The target was a protein annotated as a hemagglutinin from a Sphingobacteriaceae bacterium, possibly a single domain of it. Its site was largely helical, mixing hydrocarbon surface with acidic side chains, and the binder was a 126-residue nanobody. All structures and binding effects described here were computed, not measured.

Target sequence: MKKVFLPLLLLSGFVAKAQNTSKSYIDKYKDAAISIMHDYGIPASVTLAIAMHESGSGNSKLARQNNNQFGMKGRHSYKTYDSVLESFEDFARIISKRNLSDKFDSFDYKGWAKGIQRGGYASSGKWSSQVLSLIKKFSLNDLDEKPDDSQ

Starting nanobody: EVQLQASGGGLVQAGGSLRLSCAASGRTESIYIIAWFRQAPGKEREFVTAIIWESGRTSYTDSVKGRFTISRDNAKNTVYLEMNSLKPEDTAVYYCATRTVLVVGRRYLESQFDYWGQGTQVTVSS

Structure prediction before any mutation:
Amino acid sequence: MKKVFLPLLLLSGFVAKAQNTSKSYIDKYKDAAISIMHDYGIPASVTLAIAMHESGSGNSKLARQNNNQFGMKGRHSYKTYDSVLESFEDFARIISKRNLSDKFDSFDYKGWAKGIQRGGYASSGKWSSQVLSLIKKFSLNDLDEKPDDSQ
Amino acid sequence: EVQLQASGGGLVQAGGSLRLSCAASGRTESIYIIAWFRQAPGKEREFVTAIIWESGRTSYTDSVKGRFTISRDNAKNTVYLEMNSLKPEDTAVYYCATRTVLVVGRRYLESQFDYWGQGTQVTVSS
Repeated sequence: MKKVFLPLLLLSGFVAKAQNTSKSYIDKYKDAAISIMHDYGIPASVTLAIAMHESGSGNSKLARQNNNQFGMKGRHSYKTYDSVLESFEDFARIISKRNLSDKFDSFDYKGWAKGIQRGGYASSGKWSSQVLSLIKKFSLNDLDEKPDDSQ
Repeated sequence: EVQLQASGGGLVQAGGSLRLSCAASGRTESIYIIAWFRQAPGKEREFVTAIIWESGRTSYTDSVKGRFTISRDNAKNTVYLEMNSLKPEDTAVYYCATRTVLVVGRRYLESQFDYWGQGTQVTVSS
């Protein structure tokens, strides 16, 4: 059956995309999240977990076509970025305006996740628990700054 | 698209104080970070301190910690460097610089900064 070589076409067609794994996504963007933690005080674990949650570890259409890892919207449509790193920086800048660093240290990923949800980032009450579940599953809090003595 | 003007340099005795200013103009809403670098005679330009524009978080090179304080006046789009307990080794031309994009990896390399102010001379006499 010569037309059965649709598998031949499948080889060429389906090879077009390698899916990100959660682990490969973390490895690719952990240094960006760490840089944001130093510059904005947002736990690297929180930044990564939110990016993974909102983008399907970079596999969503929005993430692949618009580089938009956080679902950030402009006035009438989702934002498009020239790079994934620009979407990480825009997320950090927007979140920093909520002054959560005054309330939570960069090691307090639970406080940060809940604070971001309460600020209206997501409407689902389960959103912060889903973010925290990703942090636990992948031990992302190992990337966060170690607490100083008392705070 | 960002312009920076550094000022406030001068001659001071060891142990004295100076305040430098870096006034930003142009597209100041795009500023990510402002940093101070310095260049002593015959030396390479080196990082001194930085402030993240939006968050206000600061970083200092070890030799200035506890003596220098960087701050921002949001209303004036101006960054200040308070230099106390000045030493002869602080003698240099001081430059402010900015960048507008997050960069991953090694931090505070002068090549990562896109817009530079004119230098202002600081001379600390013994």

Numbering runs sequentially along each chain, not by an antibody scheme. At the outset, the nanobody's CDR1 and CDR2 loops gathered around target D39 and Y40, while CDR3 lay across target D31, A32, I36, L85 and E89 and also reached D39. Each mutant was built from, and compared with, the best design so far.

The affinity of the E54Q and L102V mutant was predicted to sink far below that of the starting design. In CDR2, E54 had lain against target R93 and K97, and in CDR3, L102 had covered target I36 and E89. The mutant could not be placed reliably. Losing a charge near basic residues or shortening a hydrophobic contact could each have mattered.

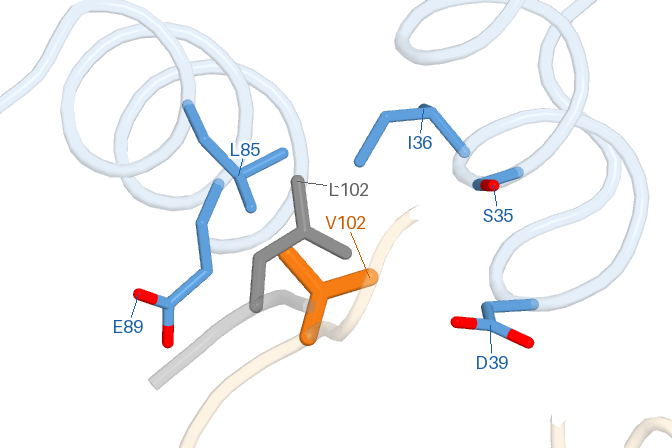
Replacement L102V near target I36, L85 and E89, with the old side chain gray, the new one orange and target residues blue. Only one of the repeated predictions is pictured each time, with dashes for its possible hydrogen bonds; some don't hold up in repeat predictions, and the text doesn't count them.

For mutant R107K, predicted affinity was higher, and it became the best design so far. The CDR3 arginine had formed a salt bridge with target D39, whereas lysine held no lasting contact. Elsewhere, binder R57 gained a hydrogen bond to the backbone of target M37, and binder V101 met target E86. The benefit may therefore have been indirect.

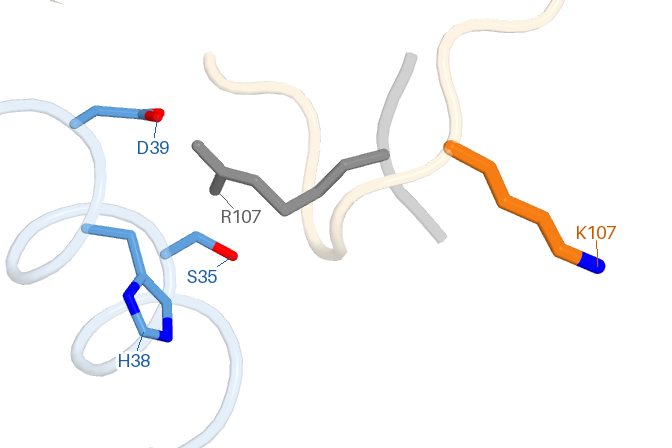
Replacement R107K beside target S35, H38 and D39.

Together, I31K and Y32L in CDR1 strongly disfavored binding in the model, leaving no dependable pose. Binder I31 had only grazed target R93, but Y32 had hydrogen-bonded to target D39 and rested against Y40 and E89. Leucine cannot make that bond, and lysine may have been repelled by R93, though the effects were not separated.

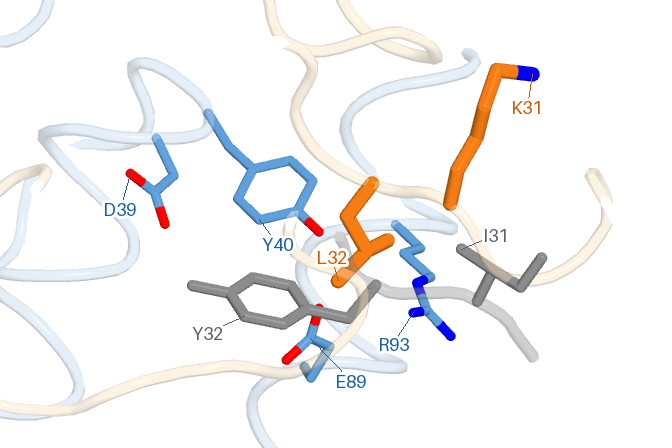
Replacements Y32L and I31K near target D39, Y40, E89 and R93.

Y108L appeared to impair predicted binding severely. This CDR3 tyrosine had merely brushed target D39, yet the mutant had no trustworthy placement. So slight a contact does not explain the loss; the ring may have supported the loop's shape.

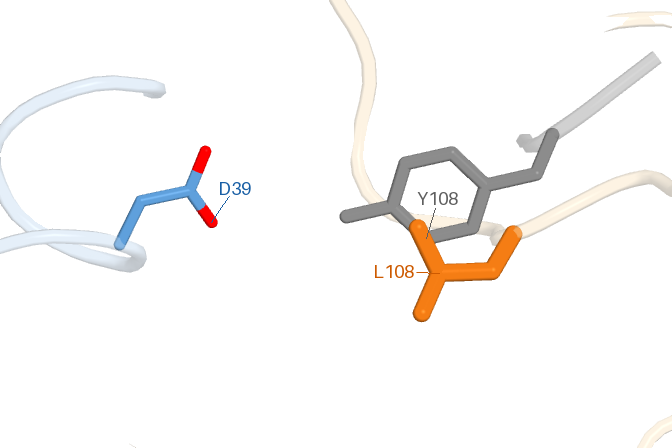
Replacement Y108L near target D39.

With S30T, Y32K and L102Y, modelled binding weakened greatly. Binder position 30 lost a faint contact with target R93. Lysine 32 traded the tyrosine's hold on target D39 and Y40 for salt bridges to E86 and E89, but sat near the like charge of R93. Tyrosine 102 hydrogen-bonded to target S35 and D39. Evidently these new polar contacts did not repay what was disturbed.

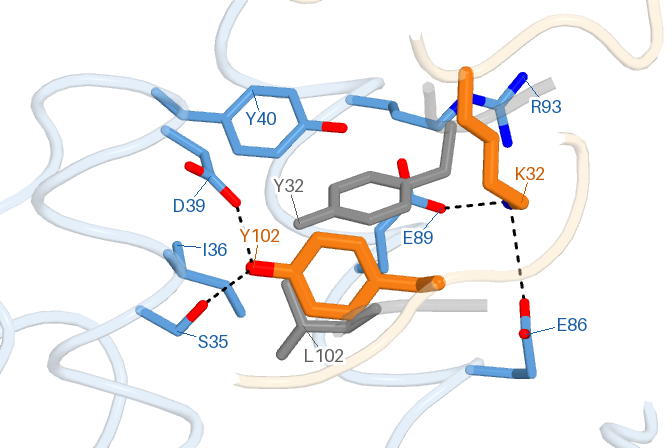
Replacements L102Y and Y32K among target S35, D39, E86, E89 and R93.

In the model, S30N, Y32W and R57G left the binder far worse at binding, with no settled pose. Tryptophan removed the hydroxyl that bonded to target D39, and glycine removed the CDR2 arginine side chain that reached the backbone of target M37 and H38. Either loss could have sufficed; binder S30 had been peripheral.

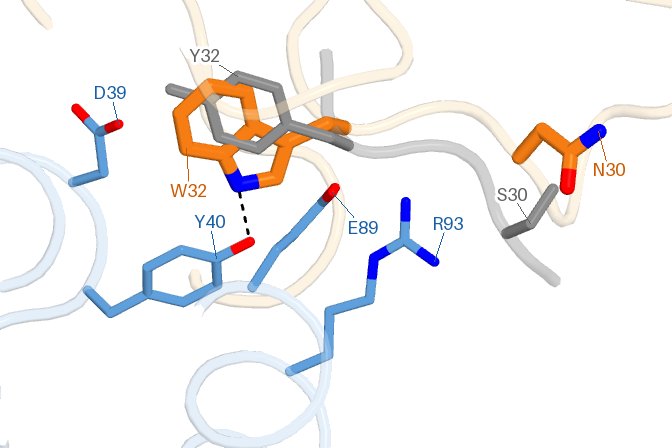
Replacements Y32W and S30N near target D39, Y40, E89 and R93.

The L102F mutant's predicted affinity fell below that of the best design so far. Leucine had nestled against target A32 and I36; phenylalanine kept I36 but met S35 and E89 in place of A32. Both side chains are hydrophobic, so the flat, larger ring probably fitted this surface less well.

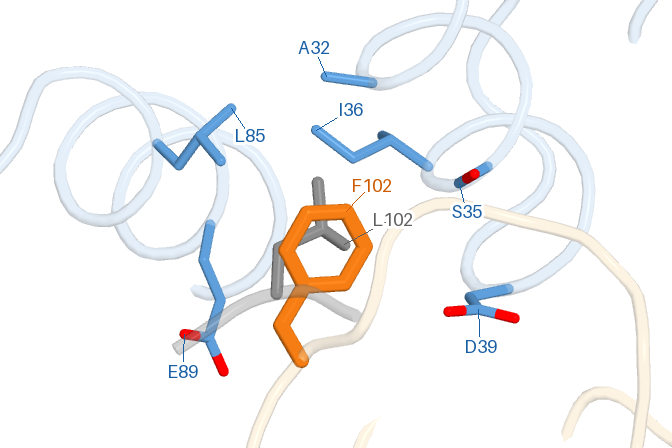
Replacement L102F among target A32, S35, I36 and E89.

For the mutant carrying I31M and V104I, computed affinity was much lower. Methionine 31 lost the marginal contact with target R93, while isoleucine 104, in CDR3, touched target D31, A32 and L85 just as valine had. Nearby, binder L102 left target A32, and the backbone of binder G105 lost its hydrogen bond to target S35. Neither replacement could be blamed individually.

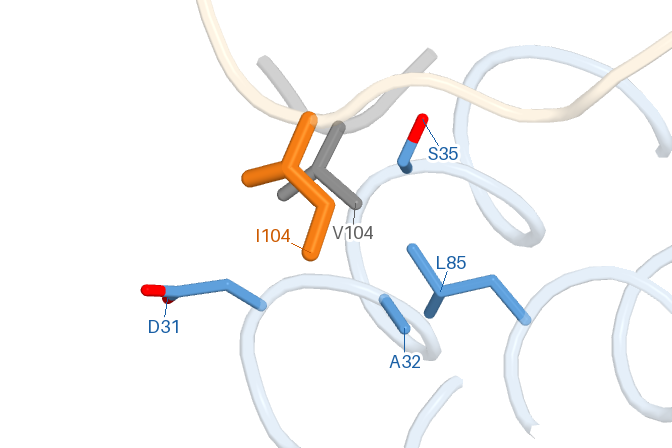
Replacement V104I against target D31, A32 and L85.

Y32D, within CDR1, was predicted to disfavor binding heavily, and no credible complex emerged. It removed both the ring that lay against target Y40 and the hydroxyl that bonded to D39. It also brought a negative charge toward target D39 and E89, where repulsion was likely.

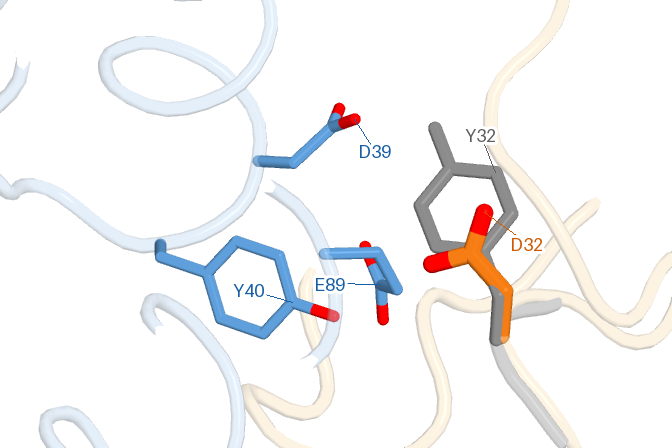
Replacement Y32D, overlaid on the earlier design's pose, near target D39, Y40 and E89.

V104M appeared to do great harm to predicted binding, although methionine met the same target residues, D31, A32 and L85. Binder Y108 gained a hydrogen bond to target D39, and binder R57 lost its bond to target M37. These shifts hardly account for the result; a flexible, unbranched side chain may have suited the patch poorly.

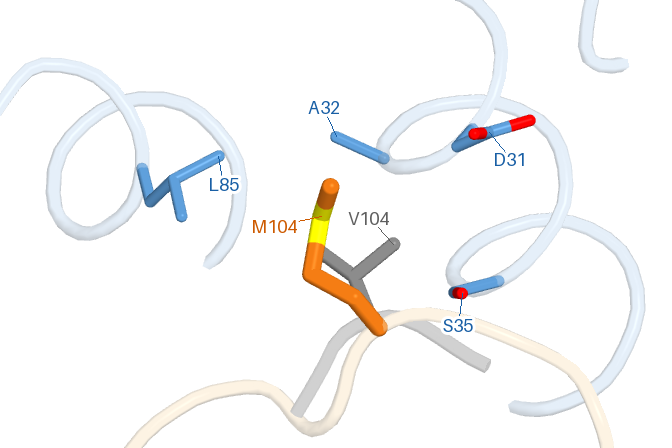
Replacement V104M against target D31, A32 and L85.

With Y32N, L102E and Y108K, computed binding dropped steeply and the pose became uncertain. The mutant gave up both tyrosines near target D39 and put a carboxylate where leucine had covered the nonpolar target residues A32 and I36. Burying a charge there, close to target E89, would probably have been costly.

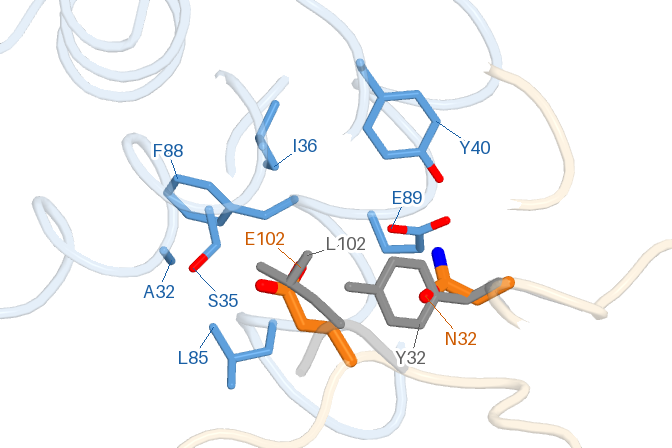
Replacements L102E and Y32N, overlaid on the earlier design's pose, near target A32, I36, Y40 and E89.

R57Y left the modelled binder much worse at binding, without a reliable orientation. Arginine had hydrogen-bonded to the backbone of target M37 and H38 and lain against D39. Backbone carbonyls at the end of a helix welcome positively charged donors, a role tyrosine presumably could not fill.

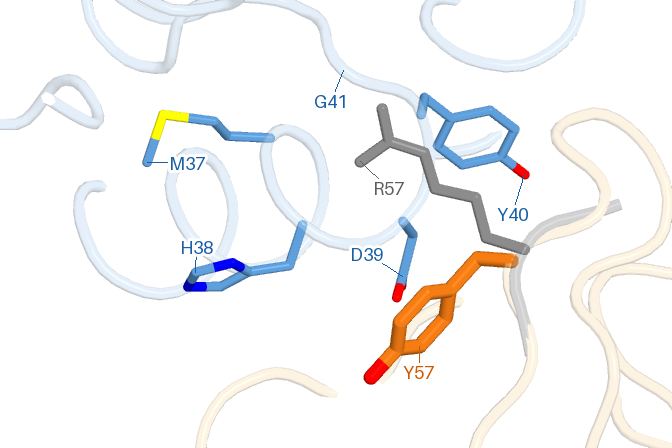
Replacement R57Y, overlaid on the earlier design's pose, beside target M37, H38 and D39.

The affinity of the I33S and V104I mutant was predicted to rise, and both replacements were carried forward. Binder position 33, in CDR1, made no persistent target contact before or after, and isoleucine 104 retained target D31, A32 and L85. Binder L102 shifted from target A32 to L85, binder E54 reached target Y40, and binder R57 gained target G41 while losing its bond to M37. Since V104I had fared badly alongside I31M, its partner replacement evidently mattered, perhaps by altering how the loops sat.

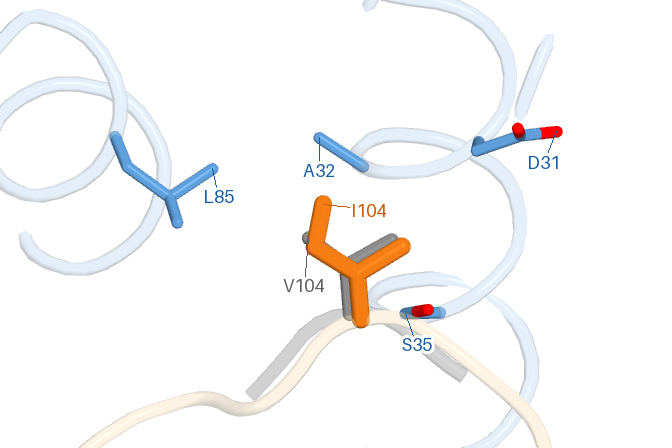
Replacement V104I beside target D31, A32, S35 and L85.

For mutant I52Y, S55I and V101I, predicted affinity was far lower, and the placement was doubtful. In CDR2, I52 had pressed against target D39, and S55 had hydrogen-bonded to its backbone beside Y40. The bulkier replacements may have crowded this corner, and isoleucine lacks serine's hydroxyl. Binder V101 had only skimmed target E89.

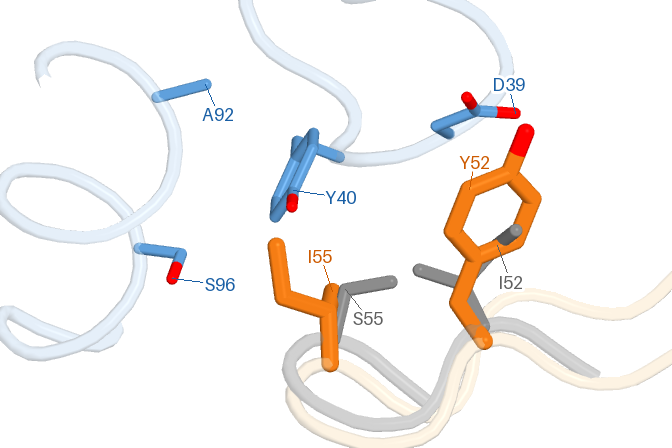
Replacements S55I and I52Y, overlaid on the earlier design's pose, near target D39 and Y40.

Combined, I52V, L102N and G105E strongly disfavored modelled binding and gave no convincing complex. Valine shortened the side chain facing target D39, and asparagine put a polar group where leucine had covered target I36 and L85. Glutamate added bulk and charge where the glycine backbone had bonded to target S35. Their separate costs remained unknown.

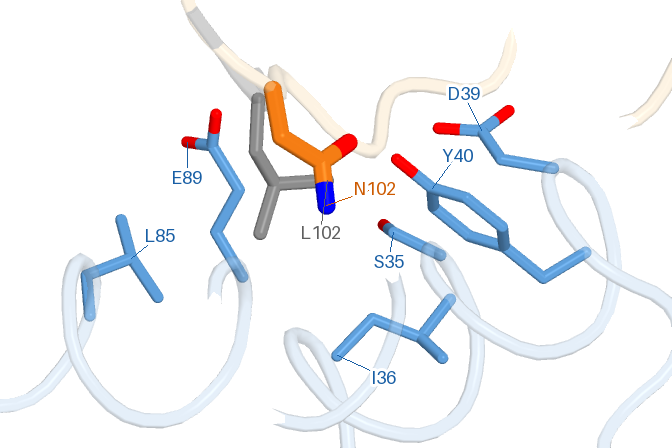
Replacement L102N, overlaid on the earlier design's pose, near target I36, L85 and E89.

Y32D, R57Y and V101G together appeared to impair predicted binding drastically, with no secure pose. The first two had each been damaging alone, and binder R57 now also had a salt bridge with target E145 to lose. Little could be learned about glycine at binder position 101.

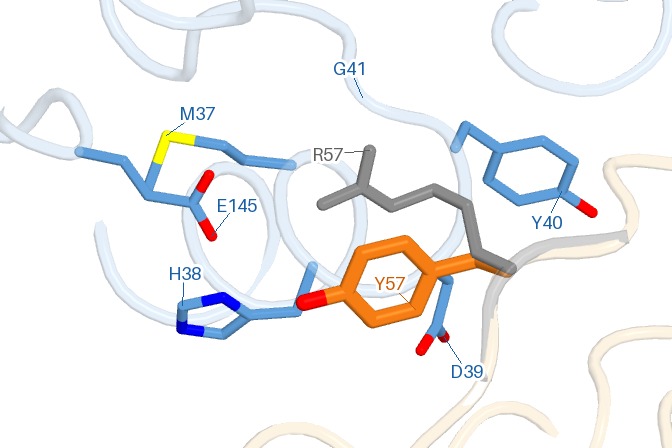
Replacement R57Y, overlaid on the earlier design's pose, near target H38, D39 and E145.

With S30D and E54A, computed binding held steady, and the pair was not kept. Binder position 30 stayed clear of the target. Glutamate 54 had leaned on target Y40 and K97, whereas alanine only brushed Y40, R93 and S96, suggesting that the acid was dispensable.

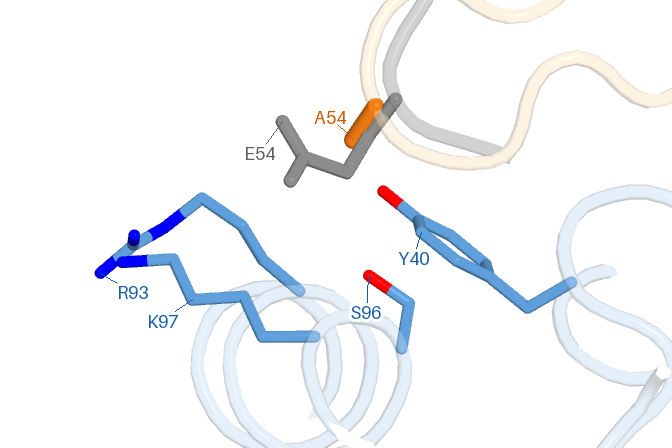
Replacement E54A near target Y40, R93, S96 and K97.

In the model, E54A, R99I and V101K left the binder better at binding, and all were kept. Alanine 54 rested on target Y40. In CDR3, position 99 lost a faint contact with target D39, and lysine 101 only grazed target E89, as valine had. Binder K107 gained a salt bridge to target D39 and a hydrogen bond to S35, while the backbone bond to S35 passed from binder G105 to V103. Binder L102 left target L85, and binder R106 left target H38. A resettling of CDR3 plausibly produced the gain, but no single replacement could be credited.

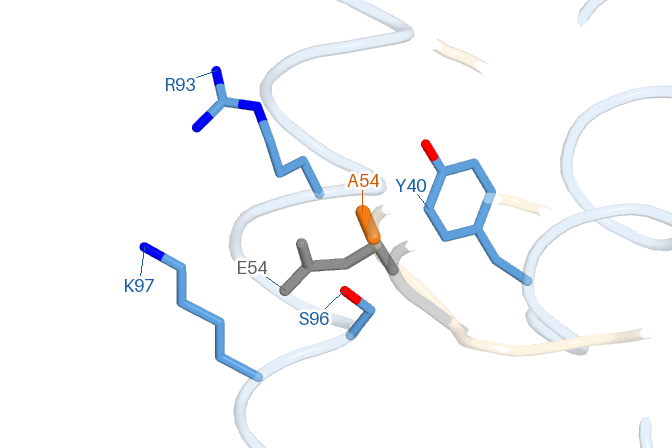
Replacement E54A beside target Y40, R93, S96 and K97.

That mutant was the best overall, carrying I33S, E54A, R99I, V101K, V104I and R107K. It was predicted to bind far better than the starting nanobody, through a confidently modelled interface that included a salt bridge from framework K65 to target D149.

Final nanobody: EVQLQASGGGLVQAGGSLRLSCAASGRTESIYSIAWFRQAPGKEREFVTAIIWASGRTSYTDSVKGRFTISRDNAKNTVYLEMNSLKPEDTAVYYCATITKLVIGRKYLESQFDYWGQGTQVTVSS

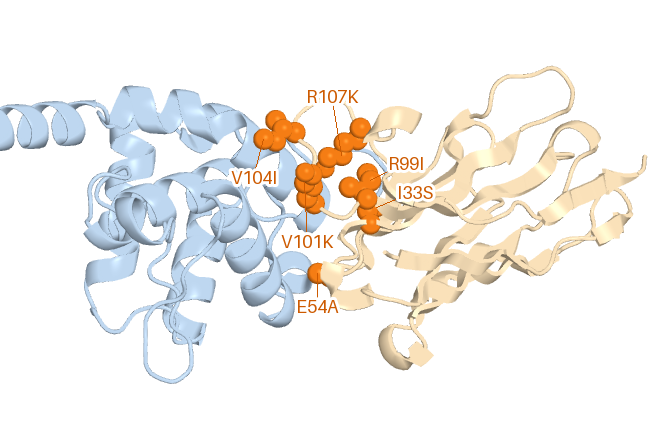
The whole final complex, with the target pale blue, the binder pale orange and side chains differing from the start as orange spheres.

The predictions favored a binder that surrounded target D39 and Y40 with hydrogen-bond donors and close packing. Tyrosine at binder position 32 and arginine at 57 had the clearest support, joined by isoleucine at 52, a small serine at 55 and lysine at 107. On the neighboring patch, the predictions favored branched aliphatic side chains: leucine at 102 over target I36, and valine or, in the right context, isoleucine at 104 over target A32 and L85. Binder position 54 tolerated alanine. The changes to avoid were an acid at 32, loss of arginine at 57, an aromatic ring at 102, methionine at 104 and leucine in place of Y108. Residues that scarcely met the target could still matter greatly, and added polar contacts did not by themselves ensure better predicted binding.